Edits to a minibinder designed against the putative mutator protein MutT4

A phenylalanine, set among charged residues on a target helix, was the most distinctive residue of the binding site. The target was the putative mutator protein MutT4 from Actinomycetes, possibly a single domain of it, and the binder was a 63-residue minibinder. All structures and outcomes described here were computed, and none was checked by experiment.

Target sequence: MTEYAAEPLAADSRGNLLVSFTPGREDSPPRDAPVPVALAALWHEGCVLMVHDRYRASWELPGGGIEPGESARETAVRELFEESGQVPDGVLRFVGHAGFVLASDQRREYGALFAGDARTRRDFEPNDEISAICWWDLRSPLPGRVALLDVHLARLSRESVPRPAGHPLT

Starting binder sequence: SDGYYTPMVILEDKEEADSLLKKLKENGIEILLAFSAEKKHSPGTWYFIQVLYKDKEIVEKLL

Folding the sequences together gives this model.
């Protein structure tokens, strides 16, 4: 039996689909598929942080696999630091769960998306995994491939950025 | 003082991290996030400790 699929929110050139995005609660992940990855959209002066993955040869949001004993939030913080040298200025906000259908085997999975702001842009030393970082305005051409699903998620994180609850007091 | 100074402390020494966590607990400071992760690209361990912005000055004194 073939079920009718909803129109995807985004698709990449390999046939992977972003099929849903669910705001809601960090502690209530979807239960119909695993949440094996976490992603971070870090903003500074209207630009989002992108990292260039050496193996996929593409610009992506920082992120990666959730390790045993790690929460999605911890993963987002760790991967953000490991892949870019950046730290958030305050607590990362949970944006929602991104639902994916992978082209290779039509497997469904979710990614937990976090967002925040940086105070400064820190220097980054390339490593075996990440060749470069870029603070991107979502308009200018980037050299090489850009992960289209991650671009869509970056836009969602921008639209969902809440106003700070009160101004920090000194 | 800069109101957006980050409350995240990243340490590389376990004894230093354990000492800070103990001091934070002794001073009644809420710890939002505390975890360690093996470094991916070199030997060693990262220790991440995050506190509320309101507590940043106390944390700086305890470092």
């Amino acid at each position: 039996m073939t079920e009718y699929a909803a129109e995807p929110l985004a698709a990449d050139s390999r046939g992977n689909l972003l099929v849903s995005f669910t705001p809601g609660r960090e502690d209530s992940p979807p239960r119909d598929a695993p949440v094996p990855v976490a992603l971070a959209a870090l903003w500074h002066e209207g630009c989002v942080l992108m990292v260039h993955d050496r193996y996929r040869a593409s610009w992506e949001l920082p992120g990666g696999g959730i390790e045993p004993g790690e929460s999605a939030r911890e993963t987002a913080v760790r991967e953000l630091f490991e892949e870019s040298g950046q730290v958030p200025d305050g607590v990362l906000r949970f944006v929602g769960h991104a639902g994916f259908v992978l082209a290779s085997d039509q497997r469904r999975e979710y990614g937990a998306l976090f967002a925040g702001d940086a105070r400064t842009r820190r220097d980054f030393e390339p490593n075996d995994e990440i060749s470069a970082i870029c603070w991107w305005d979502l308009r200018s051409p980037l050299p090489g491939r850009v992960a289209l699903l991650d671009v869509h998620l970056a836009r969602l994180s921008r639209e969902s950025v809440p106003r700070p609850a009160g101004h920090p007091l000194t | 003082s800069d109101g957006y100074y980050t409350p995240m402390v990243i340490l590389e020494d376990k004894e230093e991290a354990d000492s800070l966590l103990k001091k934070l607990k002794e001073n009644g400071i809420e710890i939002l996030l505390a975890f360690s992760a093996e470094k991916k690209h070199s030997p060693g361990t990262w220790y991440f400790i995050q506190v509320l912005y309101k507590d940043k000055e106390i944390v700086e004194k305890l470092l």

That phenylalanine, target Phe81, shared its helix with Glu74, Val77 and Arg78, and a nearby target loop ran from Val87 to Val91. In the starting model, the binder's three strands faced this surface. Binder Phe35 lay against Glu74, Val77 and Arg78, while binder Ile10, Trp46 and Phe48 gathered around Phe81. Binder Gln50 formed a hydrogen bond to the backbone of target Gly90, and binder Lys40 formed salt bridges with target Glu79, Glu82 and Glu129. Each candidate was made from the best design so far and compared with it.

Candidate 1. With tyrosine in place of Phe35 and glutamine in place of Ala37, both on the binder's second strand, predicted affinity was lower. Phe35 had rested on target Glu74, Val77 and Arg78, and Ala37 on Arg78, but the edited binder could not be placed reliably on the target. Both edits added bulk and polarity beside Arg78, where there may have been little room for either. Their effects could not be separated, and the starting design was retained.

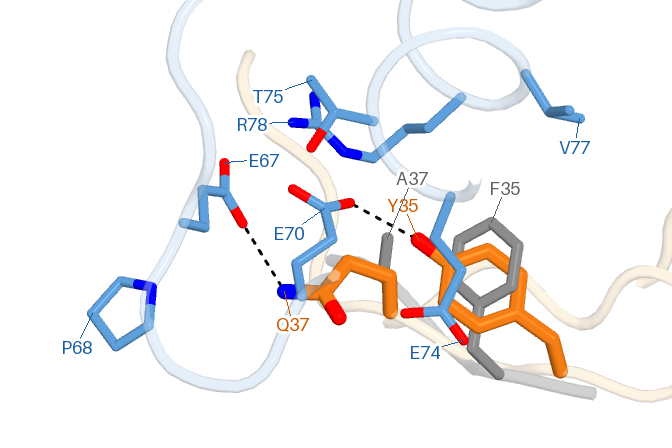
Tyrosine in place of Phe35 and glutamine in place of Ala37 near target Glu74, Val77 and Arg78, with old side chains in gray, new ones in orange and target residues in blue. Dashes in these pictures mark polar contacts in a single prediction; some don't hold up in repeat predictions, and the text doesn't count them.

Candidate 2. Glutamate in place of Ile58, in the binder's second helix, left predicted affinity essentially unchanged. Neither side chain made a lasting contact with the target, which probably explained why exchanging a hydrophobic residue for a charged one mattered so little. The edit was not kept.

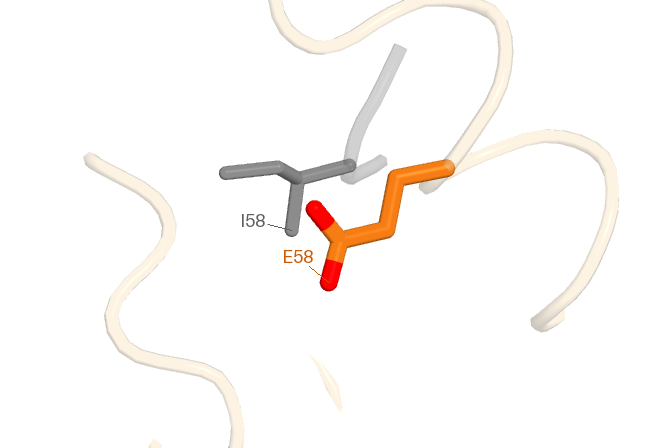
Glutamate in place of Ile58, with no target residue near enough to be drawn.

Candidate 3. Asparagine in place of Ser1, at the binder's N-terminus, together with lysine in place of Glu16, in its first helix, was predicted to improve binding. Ser1 had no persistent contact, whereas Asn1 just grazed Thr170, the target's last residue. Position 16 made no regular contact with either side chain. A more positive binder might have suited this glutamate-rich site, but the contacts did little to explain the gain, and neither edit could be credited alone. Both were carried forward in what became the best design so far.

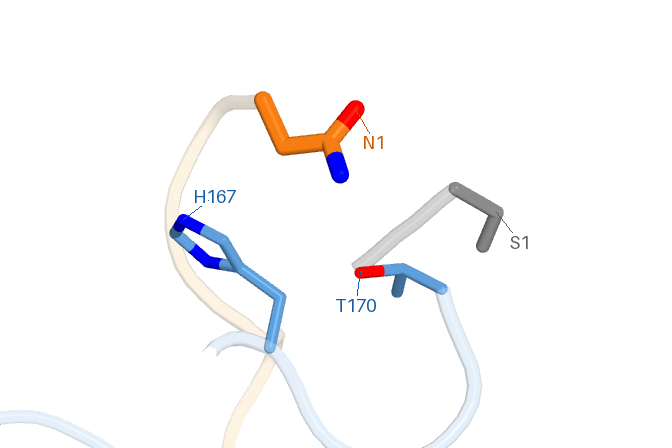
Asparagine in place of Ser1 near target His167 and Thr170, with the earlier binder superimposed on the new pose.

Candidate 4. Glycine in place of Leu32, on the binder's second strand, lowered predicted affinity. The leucine had leaned against target Val91, and without it the model gave no dependable binding arrangement. Glycine offers no side chain for hydrophobic contact and tends to destabilize strands, so the loss could have reflected the missing contact, a looser binder fold, or both. Leu32 was retained.

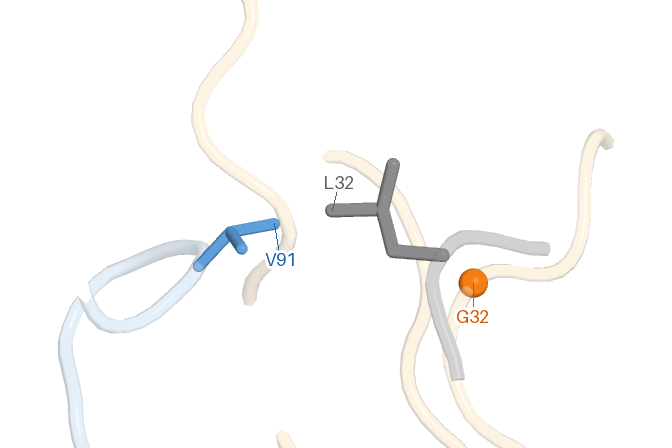
Glycine in place of Leu32 beside target Val91.

Candidate 5. Lysine in place of Gly28, in a binder loop, and phenylalanine in place of Leu62, in the second helix, made no appreciable difference to predicted binding. Neither position engaged the target consistently before or after the edits, so the added charge and aromatic ring apparently had nothing to act on. Neither edit was adopted.

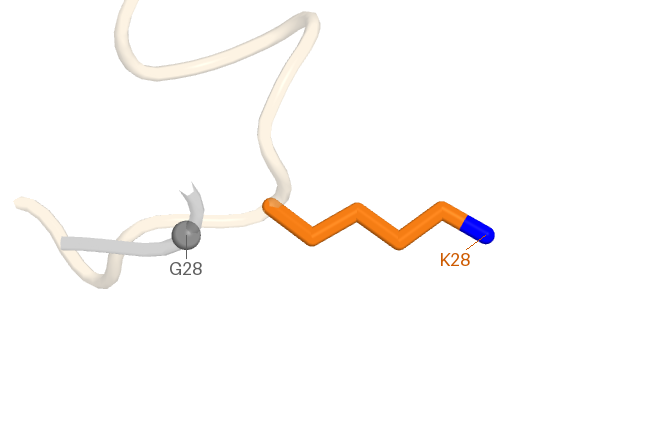
Lysine in place of Gly28, with no target residue within drawing distance.

Candidate 6. With tyrosine in place of Asp2, in the binder's N-terminal loop, and valine in place of Phe48, on its third strand, predicted affinity was much lower. Asp2 had no regular partner on the target, but Phe48 had covered target Val77 and Phe81. The position of the edited binder was uncertain. Valine is probably too short to span that hydrophobic patch, making it the likelier cause, although the pairing left this unproven. Both edits were discarded.

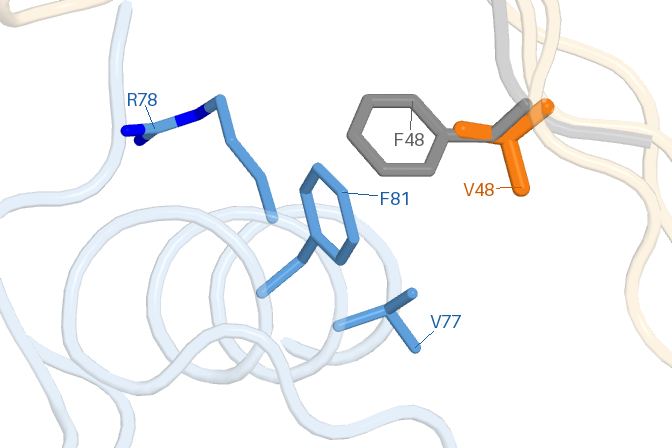
Valine in place of Phe48 near target Val77, Arg78 and Phe81.

Candidate 7. Asparagine in place of Tyr4, in the binder's N-terminal loop, combined with tryptophan in place of Phe35, was predicted to impair binding severely. Tyr4 had lain along target Pro168, Leu169 and Thr170, and Phe35 against the target helix. No reliable complex emerged after the edits. Asparagine removed a broad ring from the target's tail, while tryptophan may have been too large for the space among Glu74, Val77 and Arg78. Either could have been responsible, and neither was kept.

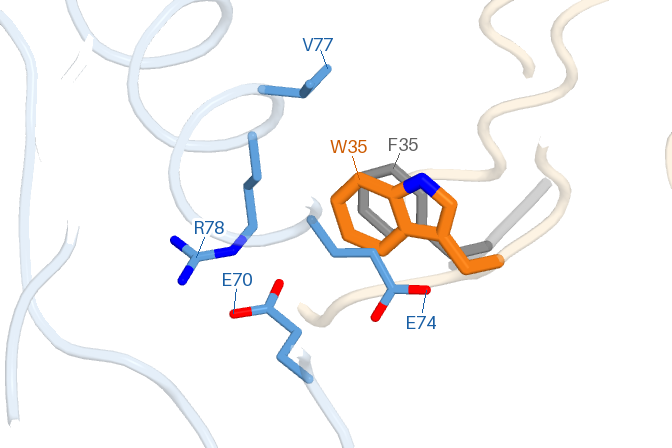
Tryptophan in place of Phe35 near target Glu70, Glu74, Val77 and Arg78.

Candidate 8. Tyrosine in place of Phe35, this time alone, gave a much lower predicted affinity. The phenylalanine's contacts with target Glu74, Val77 and Arg78 gave way to a complex that could not be modelled with confidence. Tyrosine differs only by a hydroxyl group, which suggested that the ring tip sat where an extra polar atom was poorly accommodated. Although the flanking target residues were charged, their side chains have nonpolar stems that can cradle a plain ring. Phe35 stayed.

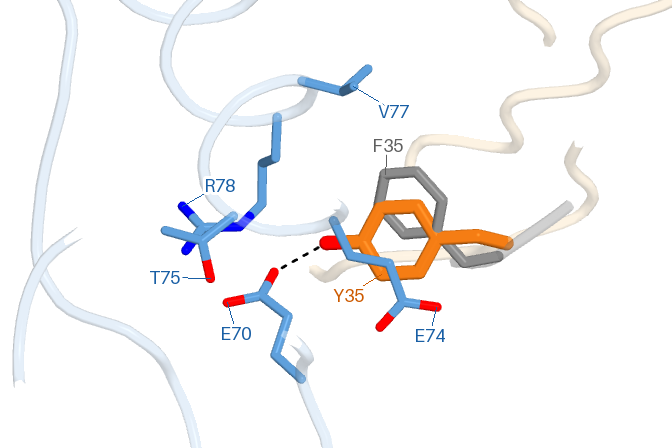
Tyrosine in place of Phe35 near target Glu74, Thr75, Val77 and Arg78.

Candidate 9. Leucine in place of Phe35, with phenylalanine in place of Tyr53 in the binder's second helix, sharply reduced predicted affinity. Tyr53 had not been a consistent part of the interface, and the candidate found no well-defined position on the target. Leucine preserved the hydrophobic character of position 35 but not its flat face or reach, so it may have covered target Glu74, Val77 and Arg78 less well. A contribution from the other edit could not be excluded, and both were dropped.

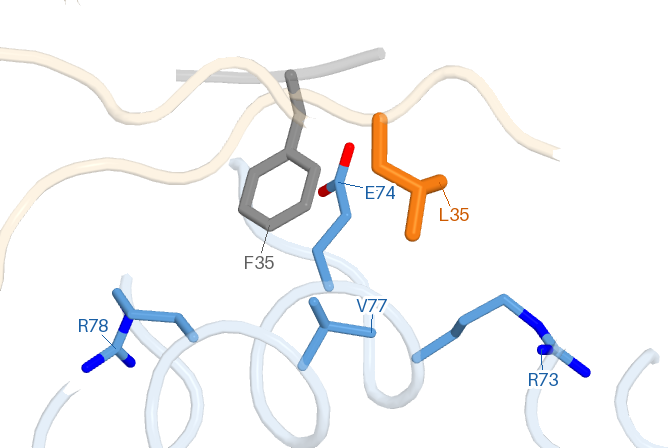
Leucine in place of Phe35 near target Arg73, Glu74, Val77 and Arg78.

Candidate 10. For leucine in place of Phe48, predicted affinity was far lower. The original ring had bridged target Val77 and Phe81, whereas the leucine variant had no trustworthy placement. Because this edit stood alone, it indicated that hydrophobicity was not enough here. The size of the ring, or its aromatic contact with Phe81, probably mattered, in keeping with the valine in candidate 6. The edit was set aside.

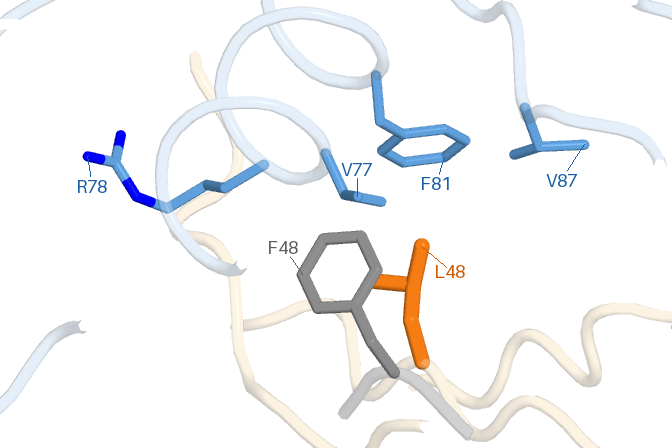
Leucine in place of Phe48 near target Val77, Arg78, Phe81 and Val87.

Candidate 11. Lysine in place of Glu38, on the binder's second strand, and tyrosine in place of Gln50, on its third, were together predicted to impair binding greatly. Glu38 had only brushed target Glu82, while Gln50 had formed a hydrogen bond to the backbone of target Gly90. The new complex was too uncertain for contacts to be assigned. A lysine near Glu82 looked reasonable on charge alone, so suspicion fell on the exchange of a flexible amide for a bulky ring, but this was not isolated. Neither edit was carried forward.

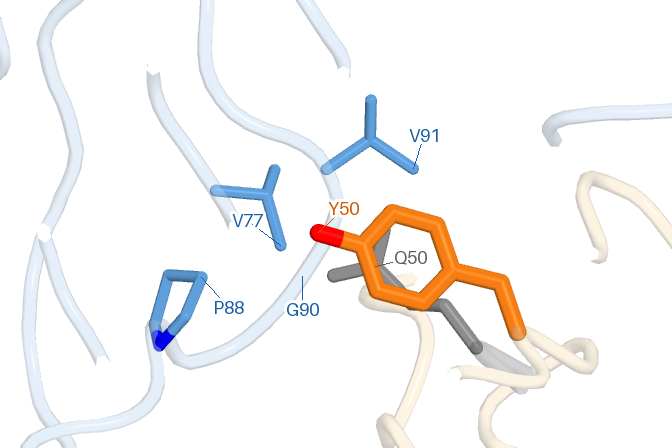
Tyrosine in place of Gln50 near target Val77, Pro88, Gly90 and Val91.

Candidate 12. With leucine in place of Met8, on the binder's first strand, and tyrosine in place of Phe35, predicted affinity fell steeply. In the best design so far, Met8 sat against target Val87 and Pro88 and Phe35 against the helix, but this candidate could not be positioned with any certainty. The tyrosine alone had produced a large drop in candidate 8, so little could be learned about the leucine except that it offered no rescue. Both edits were rejected.

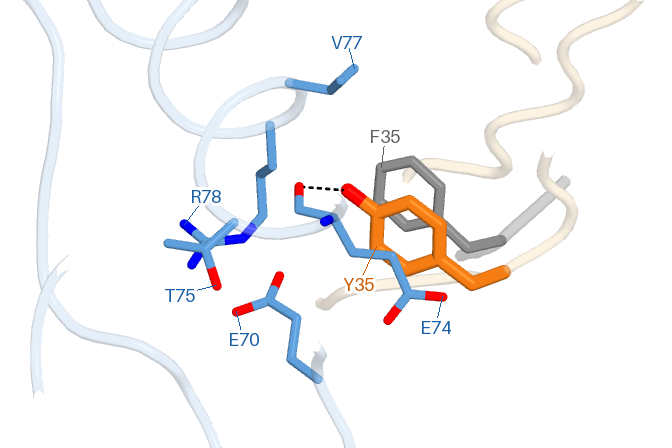
Tyrosine in place of Phe35, shown with target Glu70, Glu74, Val77 and Arg78.

Candidate 13. Lysine in place of Pro7, on the binder's first strand, gave a much higher predicted affinity. In the best design so far, Pro7 had no sustained target contact, and the lysine made none either. Instead, the neighboring binder Thr6 gained a hydrogen bond to the backbone of target Gly90, while binder Leu32 lost its contact with Val91. Proline lacks a backbone amide hydrogen and restricts strand geometry, so its removal may have let the strand settle against the target loop. The edit was carried forward, and this candidate became the best design so far.

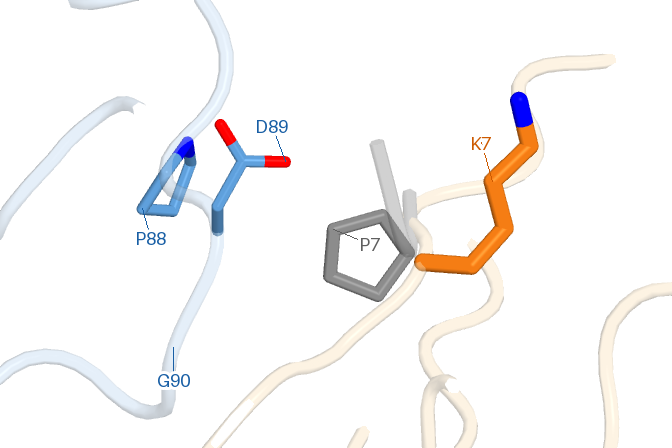
Lysine in place of Pro7 near target Pro88, Asp89 and Gly90.

Candidate 14. Valine in place of Thr6, on the same strand, was predicted to impair binding markedly. The main-chain hydrogen bond to target Asp89 survived, and the valine nestled against Asp89, Gly90 and Val91. However, the hydrogen bond to the Gly90 backbone disappeared, as did that from binder Gln50. Contacts gained by binder Lys40 with target Glu82, including a salt bridge, and by binder Phe48 with target Arg78 did not compensate. Valine resembles threonine in shape but has no hydroxyl, which suggested that this loop needed a polar partner. Thr6 was retained.

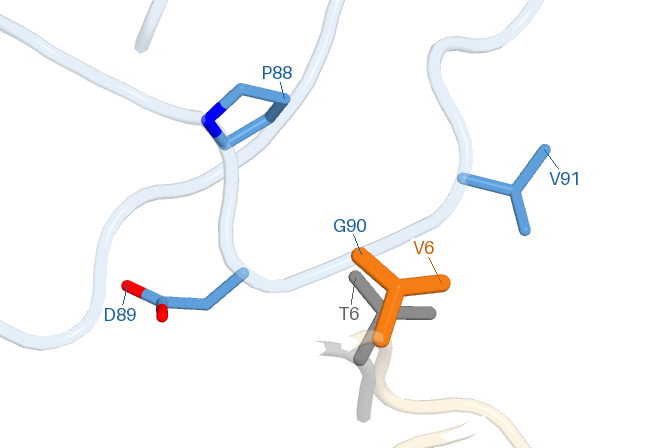
Valine in place of Thr6 near target Pro88, Asp89, Gly90 and Val91.

Candidate 15. With methionine in place of Phe35, predicted affinity was lower. The methionine still reached target Glu74 and Val77 but no longer met Arg78. A flexible hydrophobic chain thus appeared to do only part of the work of the ring, whose flat face could lie along the arginine. The edit was not adopted.

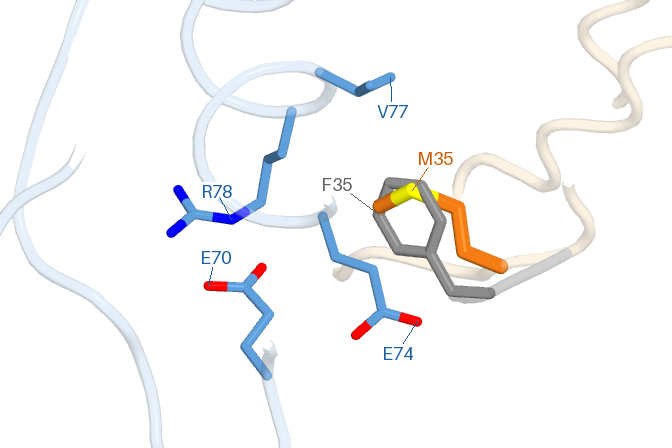
Methionine in place of Phe35 near target Glu74, Val77 and Arg78.

Candidate 16. Glutamate in place of Phe48 caused a large fall in predicted affinity. The phenylalanine had covered target Val77 and Phe81, and no convincing complex was obtained without it. Like valine and leucine, glutamate lacked the aromatic ring, and it would also have brought a charge onto a hydrophobic patch in an acidic neighborhood. Phe48 was kept.

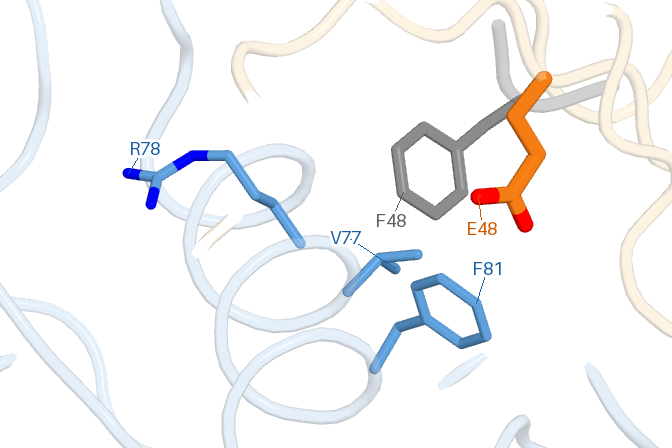
Glutamate in place of Phe48 near target Val77, Arg78 and Phe81, with the variant superimposed on the earlier design's pose.

The best design overall was candidate 13, which carried asparagine in place of Ser1, lysine in place of Pro7 and lysine in place of Glu16. Its predicted affinity was much higher than that of the starting design, and its interface was modelled with confidence.

Final binder sequence: NDGYYTKMVILEDKEKADSLLKKLKENGIEILLAFSAEKKHSPGTWYFIQVLYKDKEIVEKLL

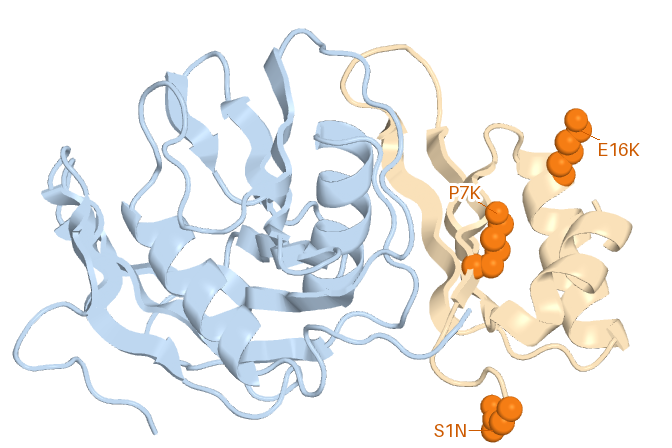
The whole final complex, with the target in pale blue, the binder in pale orange and the side chains that differ from the start as orange spheres.

Taken together, the predictions favored a binder that covered the target helix with aromatic rings and met the adjoining loop with hydrogen bonds. Phenylalanine was preferred at binder position 35, against target Glu74, Val77 and Arg78, and at position 48, against Val77 and Phe81. At the loop, the models favored threonine at position 6, bonded to the backbone of target Asp89 and Gly90, followed by lysine rather than proline at position 7. Binder Gln50 also bonded to Gly90, although it was never edited alone.

The remaining contacts were not tested individually. Binder Ile10 and Trp46 lay against target Phe81, Leu33 against Val77, Ala37 against Arg78, and Met8 against Val87 and Pro88. At the edges, binder Tyr5 met target Arg119, His41 met Asn127, and Lys40 formed a salt bridge with Glu129. The predictions argued against replacing either phenylalanine, even with a close relative, against removing the hydroxyl at position 6, and against glycine at position 32.